Sequence changes in an antibody Fv against an AlpA family protein

The target was an AlpA family phage regulatory protein from Burkholderiales, or possibly one domain of it. The site considered here spanned helices, strands and loops, and mixed charged and polar side chains with prolines and a tryptophan.

Target sequence: MPANGVFIRRYLRPKVAAKKLGIADSTLWLKIKTDPDFPQPIKIGPNTTVLIEDEIDHYVSTRSREAR

Starting Fv: VH: QVQLVQSGAEVKKPGASVKVSCKASGYEFEFSGISWVRQAPGQGIEWMGWIDVEDGTTNYAQKVQGRVTMTTDRSTSTAYMDLRSLRSDDTAVYYCARTTGSIKEEGYYYIQILVWGQGTTVTVSS VL: DVVMTQSPLSLPVTLGQPASISCRSSQSLVDDKGNNRLNWFQQRPGQSPRRLIYKASFRPSGVPDRFSGSGSGTDFTLKISRVEAEDVGFYYCMQNRQQPLTFGGGTKVEIK

Here is the predicted structure of the unmutated complex.
């Protein structure tokens, strides 16, 4: 963890985020569009779209509570 | 960073029309929808409807059905709300809002408002 | 339409003390996956609303942990554990269980 309470945000390219979630690239984009609780990608440059890793991790943790 | 930047304030007479624009940045415009919401002075917040950017599907609130048209221009990442036959009770701040969700995903039949634009004041007076 | 009722309408608070806002819906907000489709928005003076809580109790990234949501079904509460000066403004609940999306009437939070 960085000193002074500054958090380093890790960004994941969509393909990497899909791999982390164990889903196909197409499934990732479908969830982005249709799942109101799914982490939403951001643009950090004109041709650079990423997802925030902490949001992906949070989504996974809340999905665990919903699985049953 | 996700931003929705709206067009400037408008003053209109009853019977006129207004078209508010909403330029989106910081996300893939076609993979979210846009809601339009208004807040009249001293009143609560009223959802006016929603447009799916990808296929153009709209759902308008009954109160404004027949008077509103919501459209998008994907080439400029801009959404538009056209409200016709204005009345004095249409005086409000109008917001666009990035909205996700769809009835097309298995088990998801609802939408979620995420990020609001800065608002556009529309005043309708004689 | 789902009717949303907030109380109180006005909430004068003391800096550093807790605050609590109630929201009730005319029908259950539980979806087919067991989630409560209730949201809280904060609107500071002169600003547009921002999302504070979703699914009744979840905080989006960037929202201070002094804000917490609770409740289920038709009864929901927003709590501020220690009120700060920047917390002044209006707070709205909103249901996204069904369309049209509907909002509570709002609660004005102001410092005594």
């Amino acid at each position: 963890m960085p000193a002074n309470g500054v958090f380093i945000r890790r960004y994941l390219r969509p393909k990497v985020a899909a791999k982390k979630l164990g889903i196909a690239d197409s499934t990732l984009w479908l969830k982005i569009k249709t799942d109101p609780d799914f982490p939403q990608p951001i643009k950090i440059g004109p041709n650079t779209t990423v997802l925030i890793e902490d949001e992906i991790d949070h989504y996974v943790s809340t999905r665990s509570r919903e699985a049953r | 960073q996700v931003q929705l930047v709206q067009s400037g304030a408008e003053v209109k007479k009853p019977g006129a029309s207004v078209k508010v624009s909403c330029k989106a940045s910081g996300y893939e415009f076609e993979f979210s929808g846009i809601s339009w919401v208004r807040q009249a002075p001293g009143q609560g917040i009223e959802w006016m409807g929603w447009i799916d950017v990808e296929d153009g599907t709209t759902n308008y609130a009954q109160k404004v059905q027949g008077r509103v048209t919501m459209t998008t221009d994907r080439s400029t990442s801009t959404a538009y709300m056209d409200l016709r036959s204005l009345r004095s009770d249409d005086t409000a701040v109008y917001y666009c809002a990035r909205t996700t969700g769809s009835i097309k995903e298995e088990g998801y039949y609802y939408i979620q408002i995420l990020v609001w634009g800065q608002g556009t004041t529309v005043t309708v007076s004689s | 339409d789902v009717v949303m009722t907030q109380s109180p309408l006005s909430l004068p608070v003391t800096l550093g003390q807790p605050a609590s806002i109630s929201c009730r819906s005319s029908q259950s907000l539980v979806d087919d996956k067991g989630n409560n489709r209730l949201n809280w928005f904060q609107q500071r003076p002169g600003q547009s609303p921002r999302r504070l809580i979703y699914k009744a109790s979840f905080r989006p990234s960037g929202v201070p942990d002094r804000f917490s949501g609770s409740g289920s079904g038709t009864d929901f509460t927003l709590k501020i554990s220690r009120v700060e000066a920047e917390d002044v403004g209006f707070y709205y609940c909103m249901q996204n269980r069904q369309q049209p999306l509907t909002f509570g009437g709002g609660t004005k939070v102001e410092i005594k």

Residues are numbered sequentially along each chain, not by an antibody convention. All structures and binding outcomes described here were computed rather than measured. The starting Fv could not be placed reliably on the target.

1. With heavy-chain Glu28Asp/Ser102Gly/Tyr108Asn and light-chain Arg37Tyr, the Fv ended up with worse predicted binding than the start. The changes touched CDR-H1, CDR-H3 and CDR-L1, but neither design had a dependable pose, so contacts could not explain the loss. The start was retained.

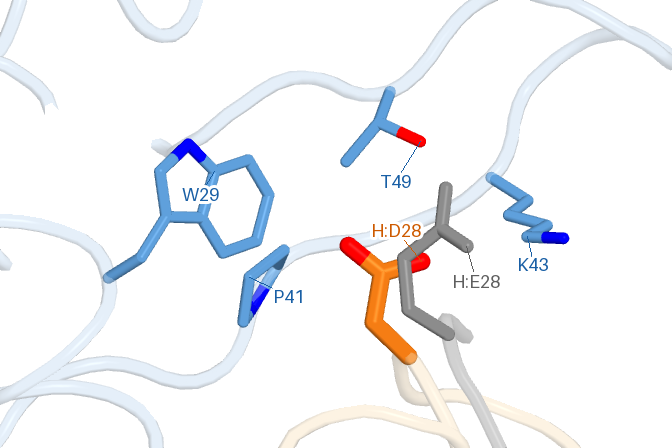
Heavy-chain Glu28Asp is shown with target Trp29, Pro41, Lys43 and Thr49, the old side chain in gray, the new in orange and the target in blue. These views use one predicted model apiece and draw its polar contacts as dashes; the text counts only contacts that most of the models share.

2. The predicted binding of heavy-chain Gly26Asn/Phe31Tyr was about equal to that of the start. Adding an amide side chain and a ring hydroxyl to CDR-H1 left the placement uncertain, and neither change was kept.

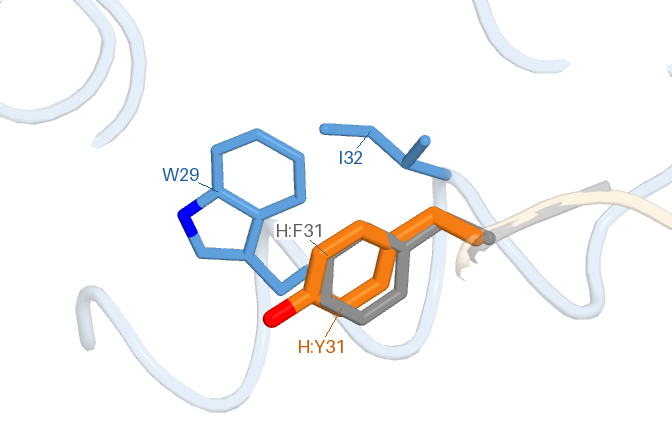
Heavy-chain Phe31Tyr is shown with target Trp29 and Ile32.

3. Following heavy-chain Gly101Leu/Glu105Gly/Gln112Val/Leu114Ile, the Fv was predicted to bind more weakly than the start. CDR-H3 became more hydrophobic without finding a defined seat on the target, and the variant was discarded.

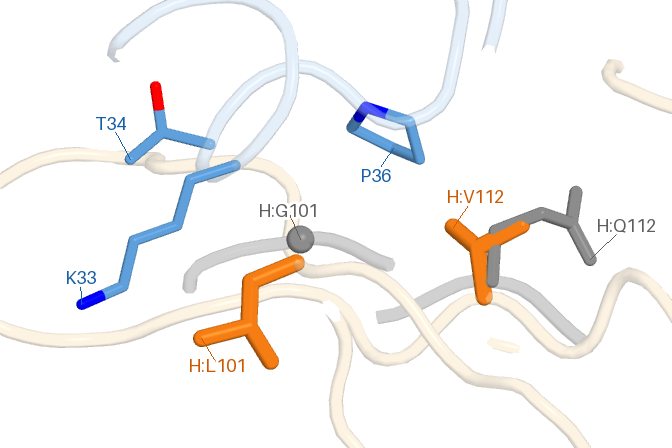
Heavy-chain Gly101Leu/Gln112Val is shown with target Lys33, Thr34 and Pro36.

4. Swapped into the starting design, heavy-chain Tyr27Arg/Arg98Leu impaired modelled binding. CDR-H1 gained a positive charge and CDR-H3 lost one, but the pose was too uncertain to suggest a cause. Both changes were dropped.

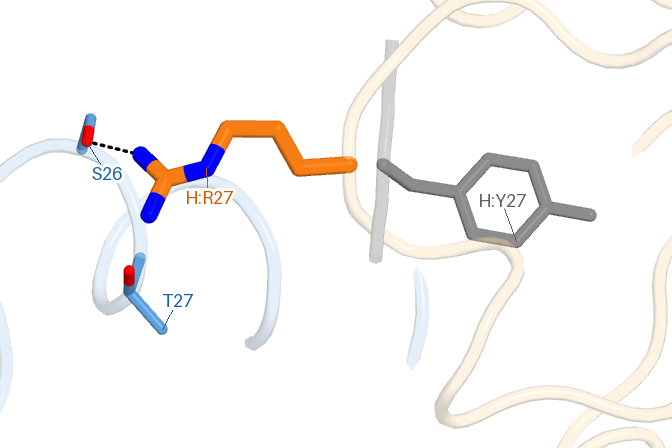
Heavy-chain Tyr27Arg is shown with target Ser26 and Thr27, the old binder laid onto the new pose.

5. Heavy-chain Ser102Phe with light-chain Arg37His produced looser predicted binding than the start. Rings replaced a small hydroxyl side chain in CDR-H3 and a long basic one in CDR-L1. No trustworthy contacts emerged, and the start was retained.

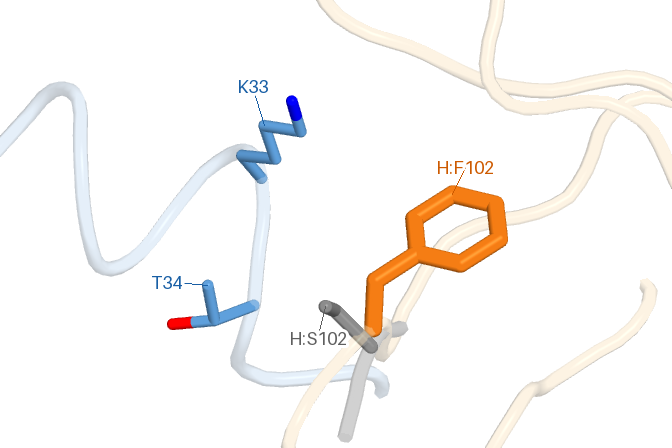
Heavy-chain Ser102Phe is shown with target Lys33 and Thr34.

6. The variant carrying heavy-chain Thr100Lys and light-chain Asn35Ile underperformed the start in computed binding. With an extra charge in CDR-H3 and one amide fewer in CDR-L1, it still lacked a clear orientation and was set aside.

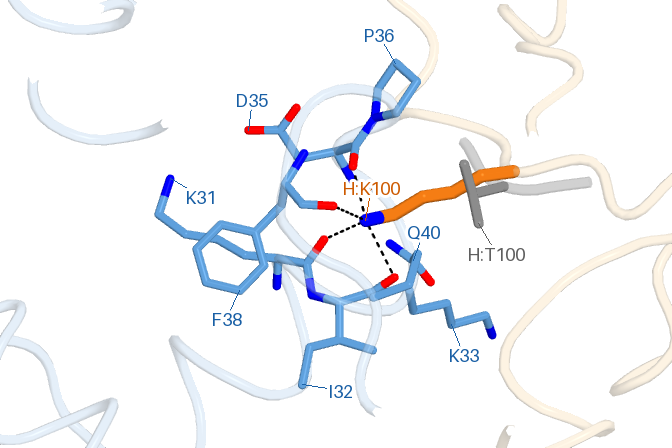
Heavy-chain Thr100Lys is shown with target residues including Lys33, Asp35, Pro36 and Gln40.

7. As for heavy-chain Gly101Asp/Ser102Asp, predicted binding ended up worse than that of the start. The adjacent carboxylates in CDR-H3 could not be assigned reliable partners. The start remained the best design so far.

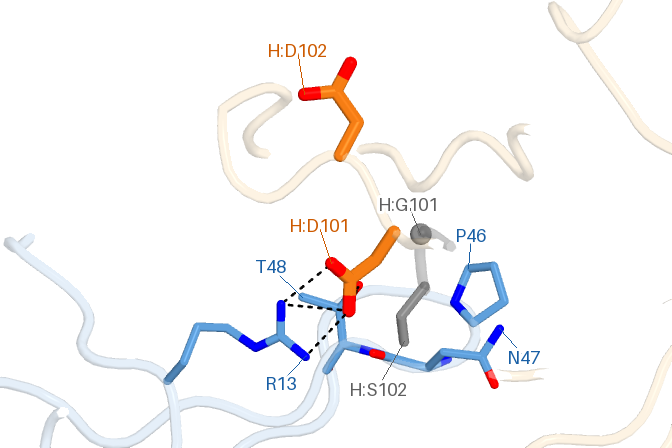
Heavy-chain Gly101Asp/Ser102Asp is shown with target Arg13, Pro46, Asn47 and Thr48, the old binder laid onto the new pose.

8. The predicted interface for heavy-chain Tyr110Gln/Gln112Ser with light-chain Phe58Asp/Gln99Leu was far better than that of the start. A well-defined pose appeared. In CDR-L2, light-chain Asp58 lay against target His58, hydrogen-bonded to it and formed a salt bridge with target Arg65. A phenylalanine side chain could have supplied neither polar bond. In CDR-H3, heavy-chain Gln110 only grazed target Thr34 and Pro36, and heavy-chain Ser112 just reached the same proline. Light-chain Leu99, in CDR-L3, made no persistent contact. The aspartate therefore seemed the likeliest contributor, although smaller CDR-H3 side chains may have eased the approach, and no change was tested alone. All four were carried forward.

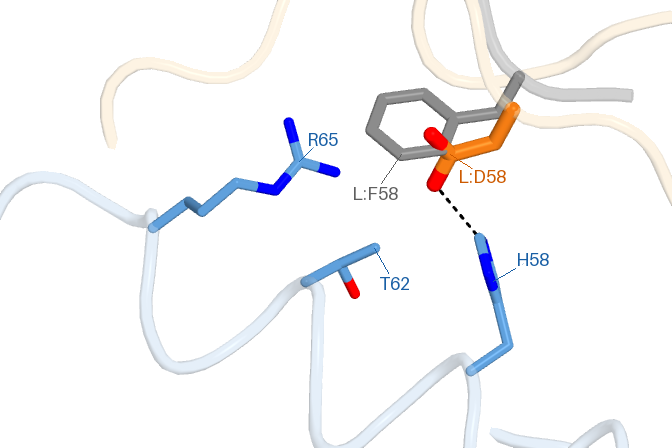
Light-chain Phe58Asp is shown with target His58, Thr62 and Arg65.

9. Following heavy-chain Thr100Phe/Ser102His and light-chain Lys33Leu/Ser61Glu, the Fv was expected to bind far more weakly than variant 8. Heavy-chain Thr100 had rested against target Pro36 and Gln40 and hydrogen-bonded to the proline's backbone, while heavy-chain Ser102 had brushed target Lys33 and Thr34. Light-chain Lys33, in CDR-L1, had lain against target Glu66. Light-chain Ser61, in CDR-L2, had hydrogen-bonded to target Arg9 and touched target Glu55. The variant lost its defined pose, perhaps because the phenylalanine was too bulky or the new glutamate repelled target Glu55. It was discarded.

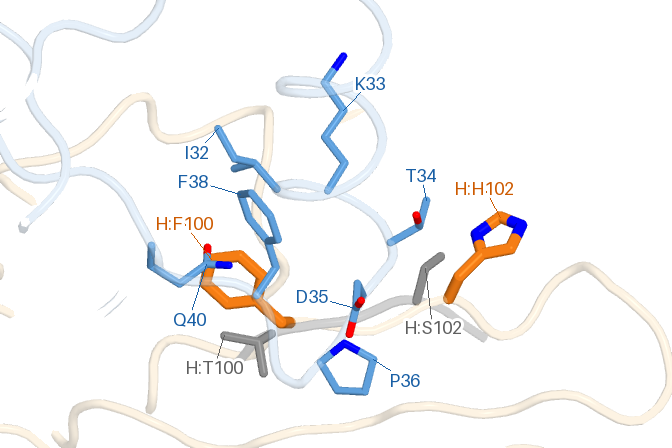
Heavy-chain Thr100Phe/Ser102His is laid onto the earlier pose, with target residues including Lys33, Thr34, Pro36 and Gln40.

10. Introduced into variant 8, heavy-chain Phe31Met/Arg98Thr severely impaired predicted binding. In CDR-H1, the phenylalanine had packed against target Trp29. In CDR-H3, the arginine had lain along target Gln40 and hydrogen-bonded to the backbone of target Pro41. No reliable pose remained, possibly because methionine lacked the flat aromatic face or threonine lacked the reach. Variant 8 was retained.

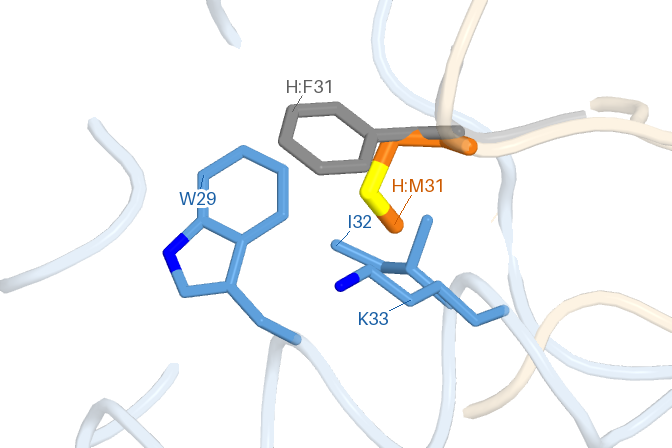
Heavy-chain Phe31Met is laid onto the earlier pose, with target Trp29, Ile32 and Lys33.

11. Heavy-chain Gly26Trp/Thr100Ala, compared with variant 8, produced tighter modelled binding. In CDR-H1, the tryptophan preserved glycine's main-chain hydrogen bond to the backbone of target Lys43 and added packing against that residue, as suits an indole beside a long lysine chain. The alanine gave up threonine's hydrogen bond but still packed against target Pro36 and Gln40, suggesting that the hydroxyl was dispensable. Heavy-chain Glu28 also gained a hydrogen bond to target Thr49. Both changes were kept, although their separate contributions were unknown.

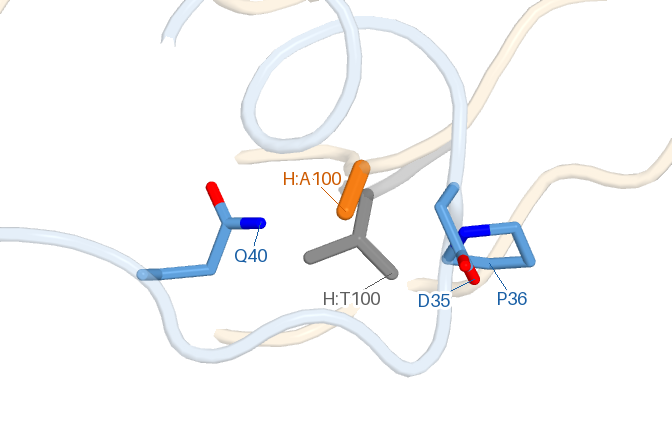
Heavy-chain Thr100Ala is shown with target Asp35, Pro36 and Gln40.

12. The heavy-chain Phe31Tyr/Ala100Ile/Ser102Thr/Glu105Asp variant fell far short of variant 11 in predicted binding. Heavy-chain Phe31, Ala100 and Ser102 had sat against target Trp29, the Pro36 and Gln40 pair, and Thr34, respectively, whereas heavy-chain Glu105 had no consistent partner. All three contacting side chains grew and the placement became uncertain, so crowding was a plausible cause. The tyrosine had appeared without evident cost in variant 2, but that design had no defined interface to disturb. None of the changes was kept.

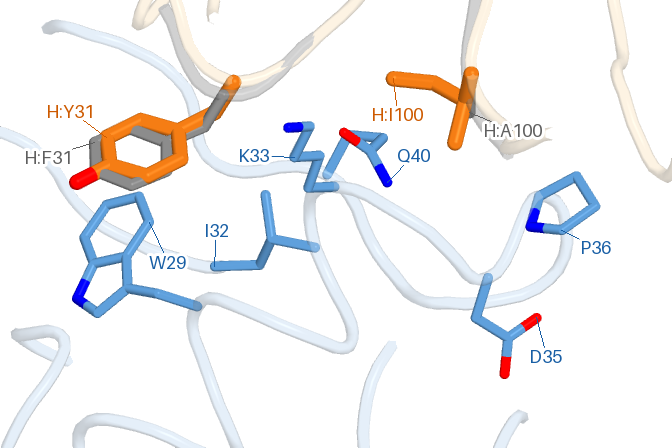
Heavy-chain Phe31Tyr/Ala100Ile is shown with target residues including Trp29, Pro36 and Gln40.

13. With heavy-chain Glu54Gln/Arg98Lys, the Fv ended up with better predicted binding than variant 11. In CDR-H2, the glutamate's packing and salt bridge with target Lys33 gave way to a hydrogen bond from glutamine. In CDR-H3, the lysine hydrogen-bonded to target Gln40, where arginine had bonded to the backbone of target Pro41. Heavy-chain Ser112 also gained packing against target Pro36 and a hydrogen bond to its backbone. A closer fit of CDR-H3 may thus have outweighed the lost salt bridge. Both changes were carried forward.

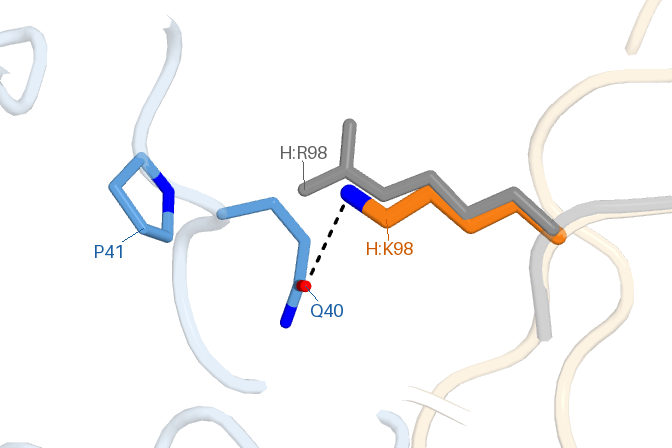
Heavy-chain Arg98Lys is shown with target Gln40 and Pro41.

14. The computed binding of heavy-chain Tyr108Leu with light-chain Tyr54Phe was about equal to that of variant 13. In CDR-H3, leucine did not maintain tyrosine's packing against target Thr34. In the light-chain framework, tyrosine had skimmed target Asp37 and His58, and phenylalanine skimmed only the former. A backbone hydrogen bond between light-chain Lys33 and target Ala67 also disappeared. These losses apparently cost little, but variant 13 remained the best design so far.

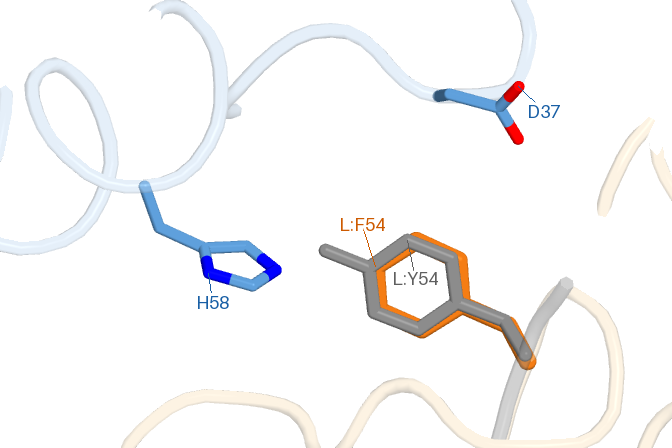
Light-chain Tyr54Phe is shown with target Asp37 and His58.

15. Following heavy-chain Tyr27Arg/Gly101Ala, the Fv was predicted to bind far more weakly than variant 13. The CDR-H1 tyrosine had only lightly touched target Pro41 and Lys43, while the CDR-H3 glycine had formed a main-chain hydrogen bond with the backbone of target Lys33. The variant could no longer be placed reliably. An added methyl group may have disturbed that close backbone approach, or arginine may have repelled target Lys43. Both changes were dropped.

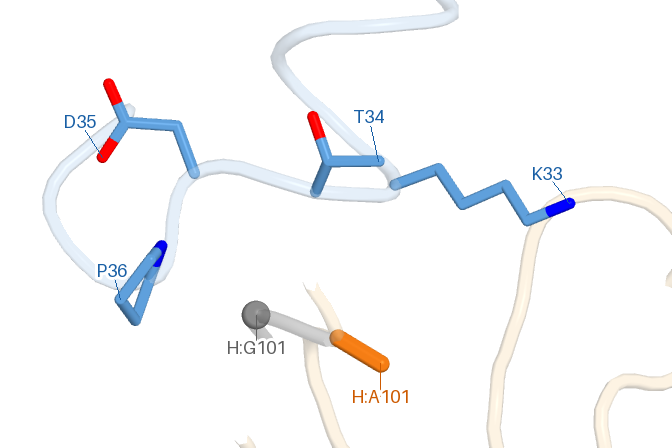
Heavy-chain Gly101Ala is shown with target Lys33, Thr34, Asp35 and Pro36.

Variant 13 was the best design overall, with a well-defined modelled interface and far better predicted binding than the start. It carried heavy-chain Gly26Trp/Glu54Gln/Arg98Lys/Thr100Ala/Tyr110Gln/Gln112Ser and light-chain Phe58Asp/Gln99Leu.

Final Fv: VH: QVQLVQSGAEVKKPGASVKVSCKASWYEFEFSGISWVRQAPGQGIEWMGWIDVQDGTTNYAQKVQGRVTMTTDRSTSTAYMDLRSLRSDDTAVYYCAKTAGSIKEEGYYQISILVWGQGTTVTVSS VL: DVVMTQSPLSLPVTLGQPASISCRSSQSLVDDKGNNRLNWFQQRPGQSPRRLIYKASDRPSGVPDRFSGSGSGTDFTLKISRVEAEDVGFYYCMQNRQLPLTFGGGTKVEIK

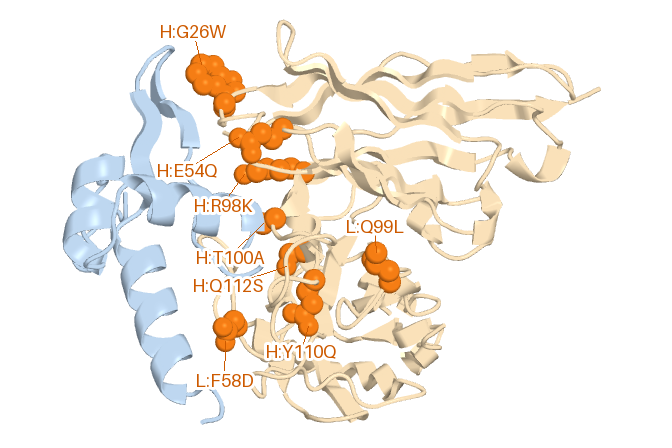
The final complex is shown with the target in pale blue, the binder in pale orange and the side chains that differ from the start as orange spheres.

On the light chain, the predictions favored polar partners for this target: Asp58 for target His58 and Arg65, basic Arg37 and Lys55 for target Asp37, and neutral hydrogen-bonding Asn35 and Ser61 for target Glu66 and Glu55, respectively.

On the heavy chain, they favored aromatic Trp26 and Phe31 against target Lys43 and Trp29, with Glu28 bonding to target Thr49, and Asp52 and Gln54 meeting target Lys33. In CDR-H3, they favored a long hydrogen-bond donor, Lys98, for target Gln40, and small residues (Ala100, Gly101, Ser102 and Ser112) along the target stretch from Lys33 to Pro36.

The predictions disfavored bulk at heavy-chain positions 100 and 102, replacement of heavy-chain Gly101, arginine at heavy-chain position 27 and loss of the basic side chain at heavy-chain position 98. Because every variant combined changes, each of these preferences remained an inference.